The target was a deazaflavin-dependent oxidoreductase of the nitroreductase family, from the Terrabacteria group, and the sequence used may cover just one domain. The site spanned strands, helices and loops, mixing aromatic side chains, charged residues and glycine backbone.

Target sequence: MQVDIQNFADEDFCYLTTIGRRSGKPHTIEIWFAAHGTTLYLLSGGRDKADWVKNMRQQPAVQVKLATHTYTGQARILTAGTEDELARQIVFAKYTPRSTDDLTGWSNDSLAVAIDLHNEVQ

The starting design was an 85-residue helical minibinder: MDERERILAQPDPLEYAVENSARVFDYYIRLLDPGSPEFEEFKELLRRLGAQVDARIAAAGEGSEAGRRIRFFKHKLNDKMGPED

In silico complex, binder last:
Amino acid sequence: MQVDIQNFADEDFCYLTTIGRRSGKPHTIEIWFAAHGTTLYLLSGGRDKADWVKNMRQQPAVQVKLATHTYTGQARILTAGTEDELARQIVFAKYTPRSTDDLTGWSNDSLAVAIDLHNEVQ
Amino acid sequence: MDERERILAQPDPLEYAVENSARVFDYYIRLLDPGSPEFEEFKELLRRLGAQVDARIAAAGEGSEAGRRIRFFKHKLNDKMGPED
């Protein structure tokens, strides 16, 4: 079944749940995202220092809440190439008008993450 | 006095960190060596500040300018740290 998330593209935040790499427990954070098709792109300013990135590397199966709807998803860490450039561009474009900070450095220096959404959780 | 000591010396450490977030996070990301005692101490300080942000957003008003600034700080924390496992 195809997931349609474009109604949520303008939300300021998603709520990302990753599985703790030591504890096995779910951990949820409020974080920026940009939607492209059924994929969400996120940037990590902490790169591999960020616990949510470390958790995804160990367990790529995640959940994401958009507004009142929760989806399962698969995380992919991006390293280079067209998709990595796209992720940086669309996150930058979405949040620059919503922020008083210059996001150029952050968008260039962050680690990009893709989350392919699969199914809504009922 | 280092950045951790400077923050802790403030009457309102969270307000200071929010107002000076660029310097605070640059210190955390660029100037501290991961795995050093200093890095772990500063990470713990940021985690303690993070525990206060939801209450402070509510107190300031979600739609207020002050509330939005604190929520932006919350994103910077989550973007760079996330929850400790």
């Amino acid at each position: 079944m195809q997931v349609d998330i474009q109604n949520f593209a303008d939300e300021d935040f998603c709520y990302l749940t990753t599985i703790g790499r030591r504890s096995g427990k779910p951990h949820t954070i409020e974080i920026w995202f940009a939607a492209h098709g059924t994929t969400l792109y996120l940037l990590s300013g902490g790169r591999d220092k960020a616990d949510w990135v470390k958790n995804m590397r160990q367990q790529p199966a995640v959940q994401v809440k958009l507004a009142t709807h929760t989806y399962t998803g698969q995380a992919r860490i991006l390293t280079a190439g067209t998709e990595d450039e796209l992720a940086r561009q669309i996150v930058f474009a979405k949040y620059t008008p919503r922020s008083t900070d210059d996001l150029t450095g952050w968008s260039n220096d962050s680690l990009a993450v893709a989350i392919d959404l699969h199914n809504e959780v009922q | 006095m280092d950045e951790r000591e400077r923050i802790l010396a403030q009457p309102d450490p969270l307000e200071y960190a929010v107002e000076n977030s660029a310097r605070v996070f640059d210190y955390y990301i660029r100037l501290l060596d991961p795995g050093s005692p200093e890095f772990e101490e500063f990470k713990e300080l940021l985690r303690r500040l993070g525990a206060q942000v939801d209450a402070r957003i509510a107190a300031a008003g979600e739609g207020s300018e002050a509330g939005r600034r604190i929520r932006f700080f919350k994103h910077k924390l989550n973007d760079k740290m996330g929850p400790e496992d």

Every structure and every verdict on binding here came from prediction, not measurement.

The first mutant was I29→R, in the binder's second helix, where the isoleucine's backbone hydrogen-bonded to target K49. Against the target, the change made for a worse predicted binder. The arginine found no steady partner, and binder F39 and K43 lost their contacts with target K49 and D51, which may explain the drop.

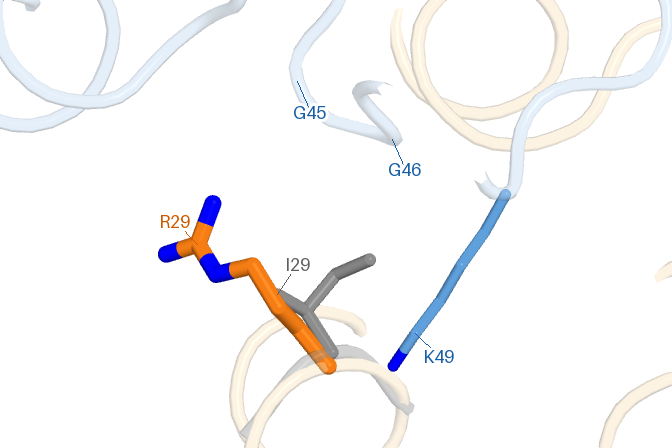
I29→R, with the old side chain in gray, the new one in orange, and target G45, G46 and K49 in blue. In every panel, a dashed line is a polar contact in that particular model; the discussion ignores those that don't recur across predictions.

R71→Q/F72→W altered the fourth helix, where R71 lay against target F13 and formed a salt bridge with E30, and F72 touched target W32 and D101. The pair was predicted to bind far worse. Both new residues kept those neighbors and made hydrogen bonds, but the salt bridge was gone. Either the lost charge or the bulkier ring could be responsible.

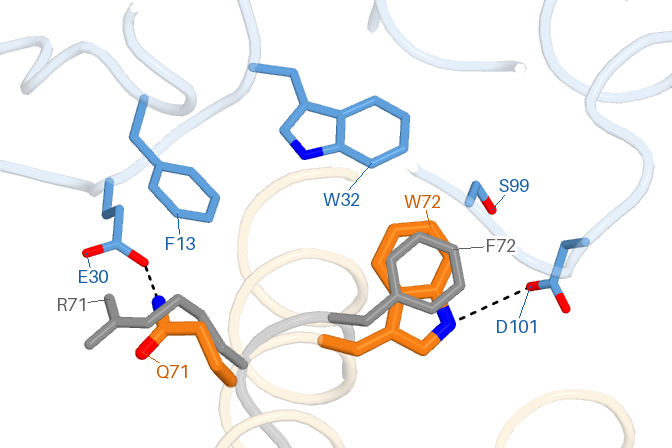
R71→Q/F72→W beside target F13, E30, W32 and D101.

F72→H/K76→S/M81→K/G82→H replaced that same phenylalanine, a lysine paired with target D101, a methionine bonded backbone to backbone with target D51, and a glycine at the interface's edge. When modeled, the complex was greatly destabilized. No reliable pose emerged, so contacts could not explain why.

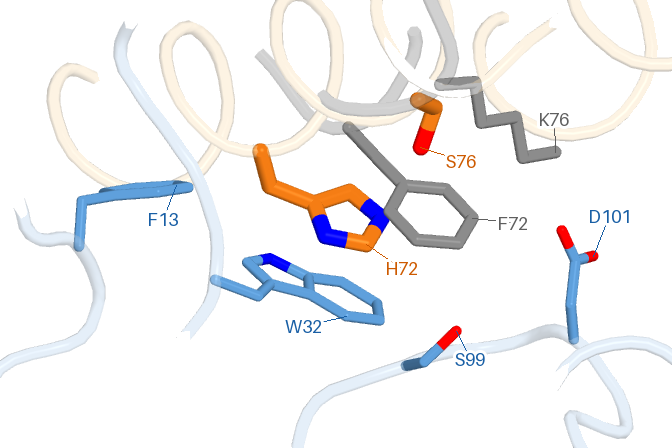
F72→H/K76→S near target W32, S99 and D101.

R71→M/E84→D removed the arginine facing target E30 and shortened a tail residue that grazed target H27 and D51. The expected effect on affinity was strongly detrimental. Methionine still touched target F13 but could not form the salt bridge, while D84 sat near the like charge of target D51. Both plausibly hurt.

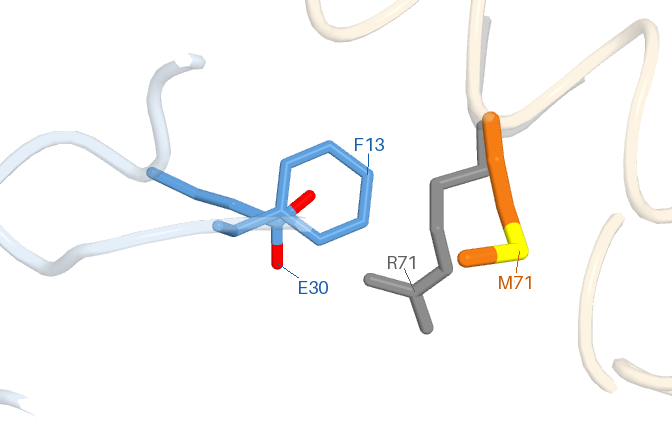
R71→M beside target F13 and E30.

Next came A22→Q/D79→E/K80→H/M81→L. A22 had no steady contact, D79 hydrogen-bonded to the target's S44–G46 stretch, W52 and W106, K80 rested on target G45 and G46, and M81 bonded to target D51. The mutant was likely a better binder, and it became the parent sequence. E79 reached target I31, and binder D85 gained backbone hydrogen bonds to target H27, D51 and N55, although salt bridges were lost elsewhere. A better-anchored tail may have helped, but no single change could be credited.

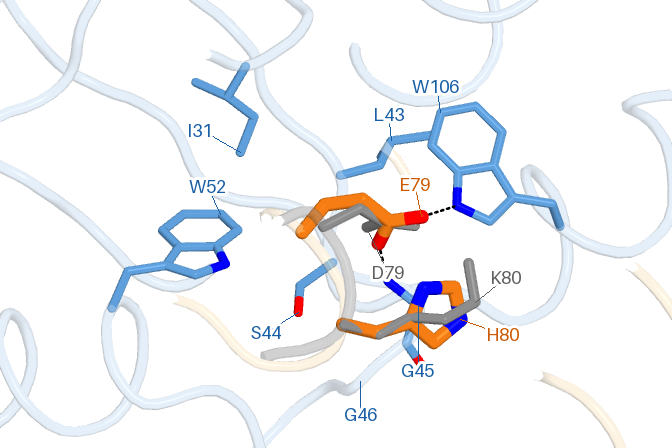
D79→E/K80→H among target I31, S44, G45, G46, W52 and W106.

Q22→R/R71→Q changed a glutamine with no steady partner and the arginine contacting target F13 and E30. It made for a far worse binder in the prediction. R22 only brushed target D102, while Q71 lost its hold on the target, again suggesting that R71 mattered.

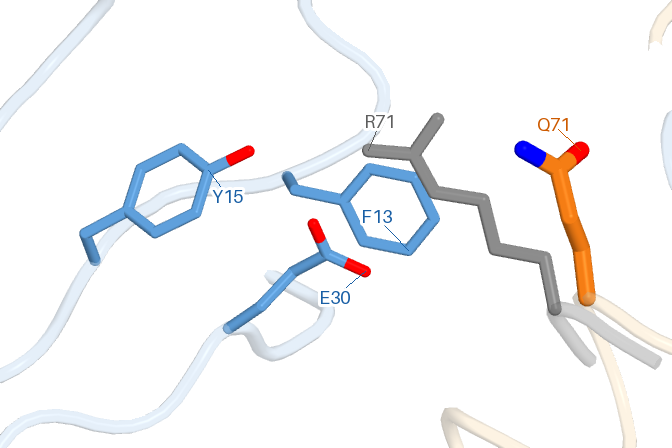
R71→Q near target F13, Y15 and E30.

K76→R swapped a lysine that now just skimmed target W106. This was predicted to weaken binding. The arginine hardly reached target D101, and binder D85 lost its new backbone bonds, so the cost may have been indirect.

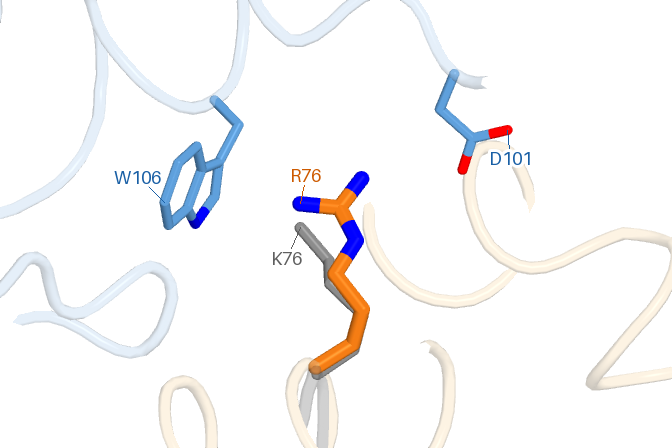
K76→R near target D101 and W106.

F39→L/F72→A/E79→V/L81→D removed rings touching target K49 and W32, the glutamate bonded to target G45 and W106, and the leucine beside target D51. The modeled complex was severely destabilized, with no trustworthy pose. Lost aromatic packing and lost hydrogen bonds were both possible causes.

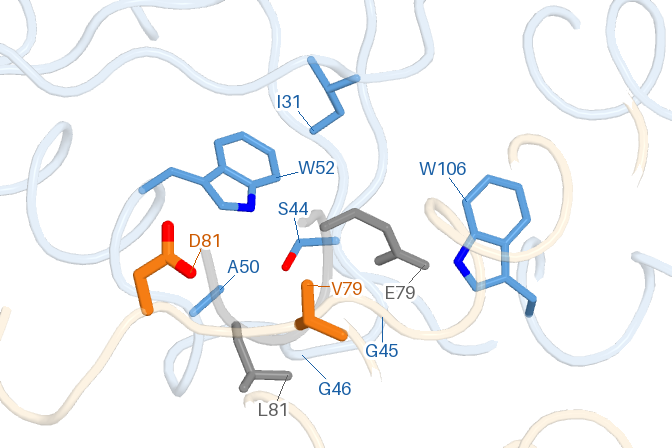
E79→V/L81→D laid onto the parent's pose, near target S44, G45, W52 and W106.

H80→D replaced the histidine lying against target G45 and G46. The computed effect on affinity was very detrimental, even though aspartate hydrogen-bonded to both glycines. Binder D85 lost its bonds to target H27 and D51, and another negative charge beside binder E79 may have been costly to bury.

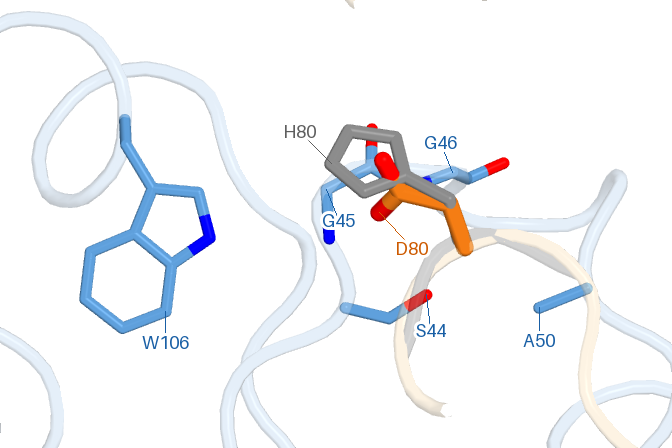
H80→D beside target G45, G46 and W106.

E79→R/L81→H changed the glutamate tucked against target I31 and W106 and the leucine bonded to target D51. This was likely a far poorer binder than the parent sequence. Its placement was too uncertain to interpret, though arginine may be too long for that recess.

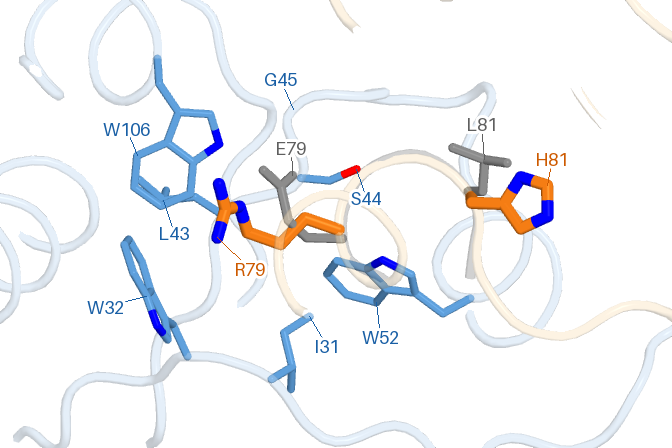
E79→R/L81→H near target I31, S44, W52 and W106.

I29→L reshaped a binder residue that touched target G46 and bonded through its backbone to K49. The result was a worse predicted binder. Leucine touched target G45 instead, and the K49 bond vanished along with binder D85's backbone bonds, suggesting that the different branching shifted the fit.

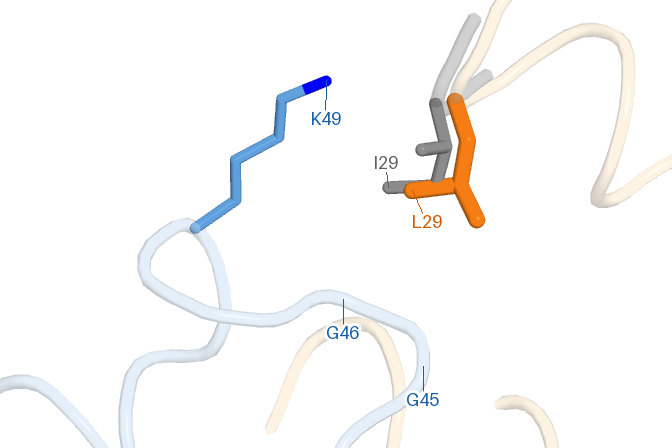
I29→L beside target G45, G46 and K49.

R71→T/H80→W replaced the partner of target E30 and the histidine on the target's glycine loop. Binding was predicted to be much worse. Tryptophan added contact with target W106, but threonine lost the salt bridge and scarcely met target F13, a loss that may have outweighed any extra packing.

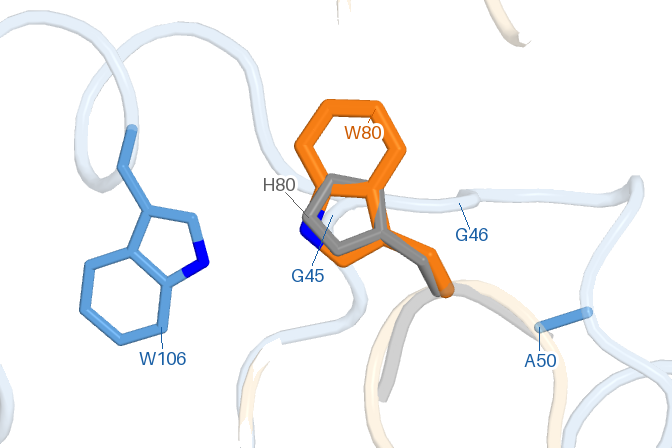
H80→W beside target G45, G46 and W106.

K76→P/L81→R altered the lysine grazing target W106 and the leucine bonded to target D51. In the model, the complex was sharply destabilized and had no dependable pose. Proline could have disrupted the fourth helix, though its effect was not separated from the arginine's.

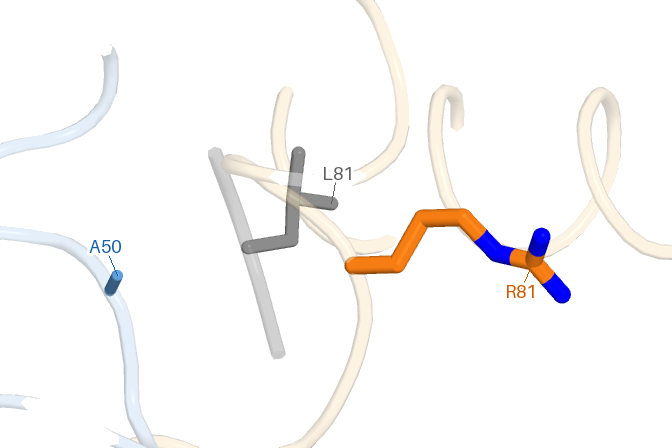
L81→R laid onto the parent's pose, near target A50.

H75→N replaced a fourth-helix histidine resting on target I31 and W32. The expected effect on affinity was beneficial, and the change joined the parent sequence. Asparagine fitted against target F13, E30 and W32, hydrogen-bonding to E30 and the backbone of I31. Its compact amide probably matched the strand's polar groups better than the ring had.

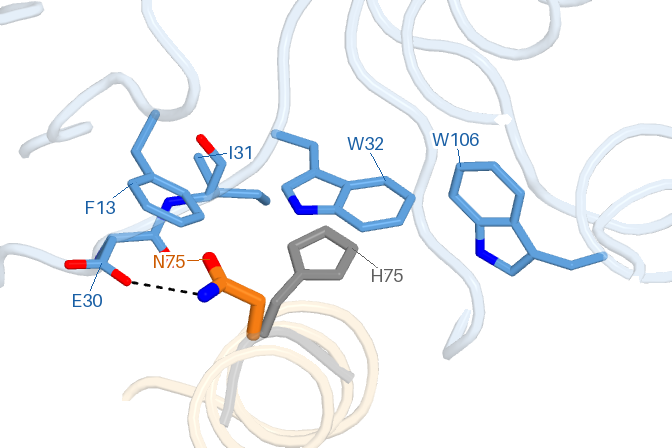
H75→N among target F13, E30, I31 and W32.

I29→R/E79→S changed the isoleucine beside target G46 and K49 and the glutamate lodged against target L43–G45 and W106. Likely a better binder than the parent sequence, this mutant took its place. R29 lay along target W106 and paired with D109, taking over from binder R30. S79 hydrogen-bonded to target W106 and the backbones of L43 and G45, and binder Q22 engaged target D101 and D102. Since I29→R alone had hurt the starting design, its value apparently depended on the serine or the intervening changes.

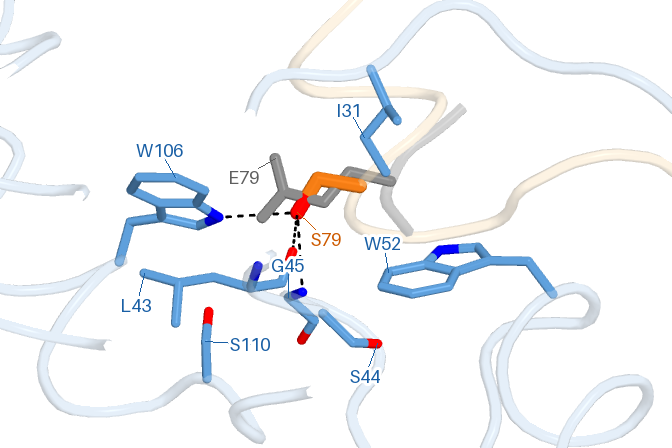
E79→S among target L43, G45, W52 and W106.

L32→I altered a binder loop residue touching target G46 and K49. It made for an essentially unchanged predicted binder and was not kept. Isoleucine held the same contacts, as might be expected of so similar a side chain.

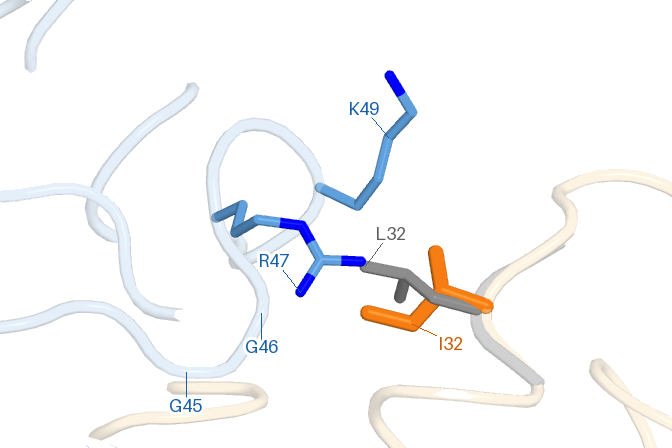
L32→I beside target G46, R47 and K49.

Q22→Y/R69→S replaced the glutamine bonded to target D101 and D102 and an arginine in marginal contact with target T100. The mutant was predicted to bind worse. Tyrosine touched D102 without hydrogen-bonding to its backbone, S69 had no steady partner, and binder D26 sat near target D109. The lost bond and charge repulsion may both have contributed.

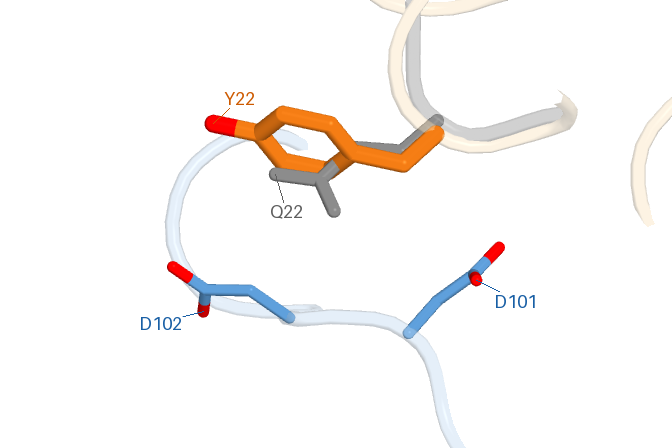
Q22→Y beside target D101 and D102.

L32→M/S79→G changed the leucine on target G46 and K49 and the serine bonded to target L43, G45 and W106. The modeled complex was about as stable as before, and the parent sequence stayed. Methionine touched target G46 and R47, while glycine made backbone bonds to target S44 and W52, hinting that the main chain did much of the work at position 79.

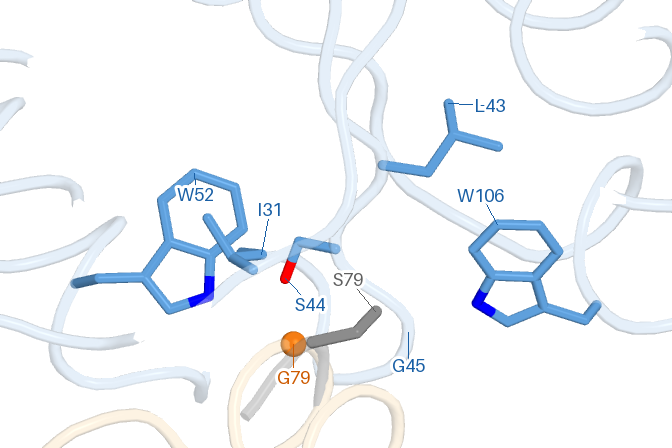
S79→G near target S44, G45, W52 and W106.

The best design carried A22→Q/I29→R/H75→N/D79→S/K80→H/M81→L. It had a confidently modeled interface and was predicted to bind far better than the start.

Final sequence: MDERERILAQPDPLEYAVENSQRVFDYYRRLLDPGSPEFEEFKELLRRLGAQVDARIAAAGEGSEAGRRIRFFKNKLNSHLGPED

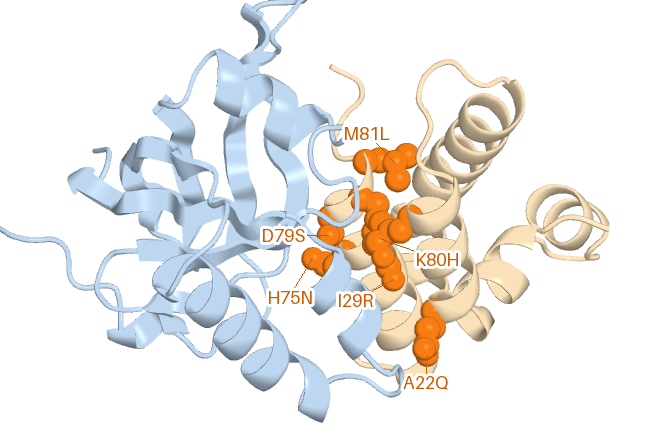
The final complex, with the target in pale blue, the binder in pale orange, and side chains that differ from the start as orange spheres.

The predictions favored an interface carried by the binder's fourth helix and tail. Facing target F13, E30 and W32, they preferred arginine at 71 for its salt bridge, phenylalanine at 72 for packing, and a small hydrogen-bonding amide at 75, the only gain traced to a single change. Along the target's S44–G46 stretch, they favored serine at 79, with glycine apparently tolerated, followed by histidine at 80 and leucine at 81. On the flanks, binder Q22 and R29 supplied polar partners for target D101, D102 and D109, though R29 did so only in the later sequence context, and binder D85 anchored the tail.

The predictions argued against aspartate at binder position 80, arginine at 76 and leucine at 29, each tested alone. Replacing R71 or F72, or placing proline at 76, valine or arginine at 79, or a charged or polar residue at 81, also looked risky, although that evidence came only from combined changes.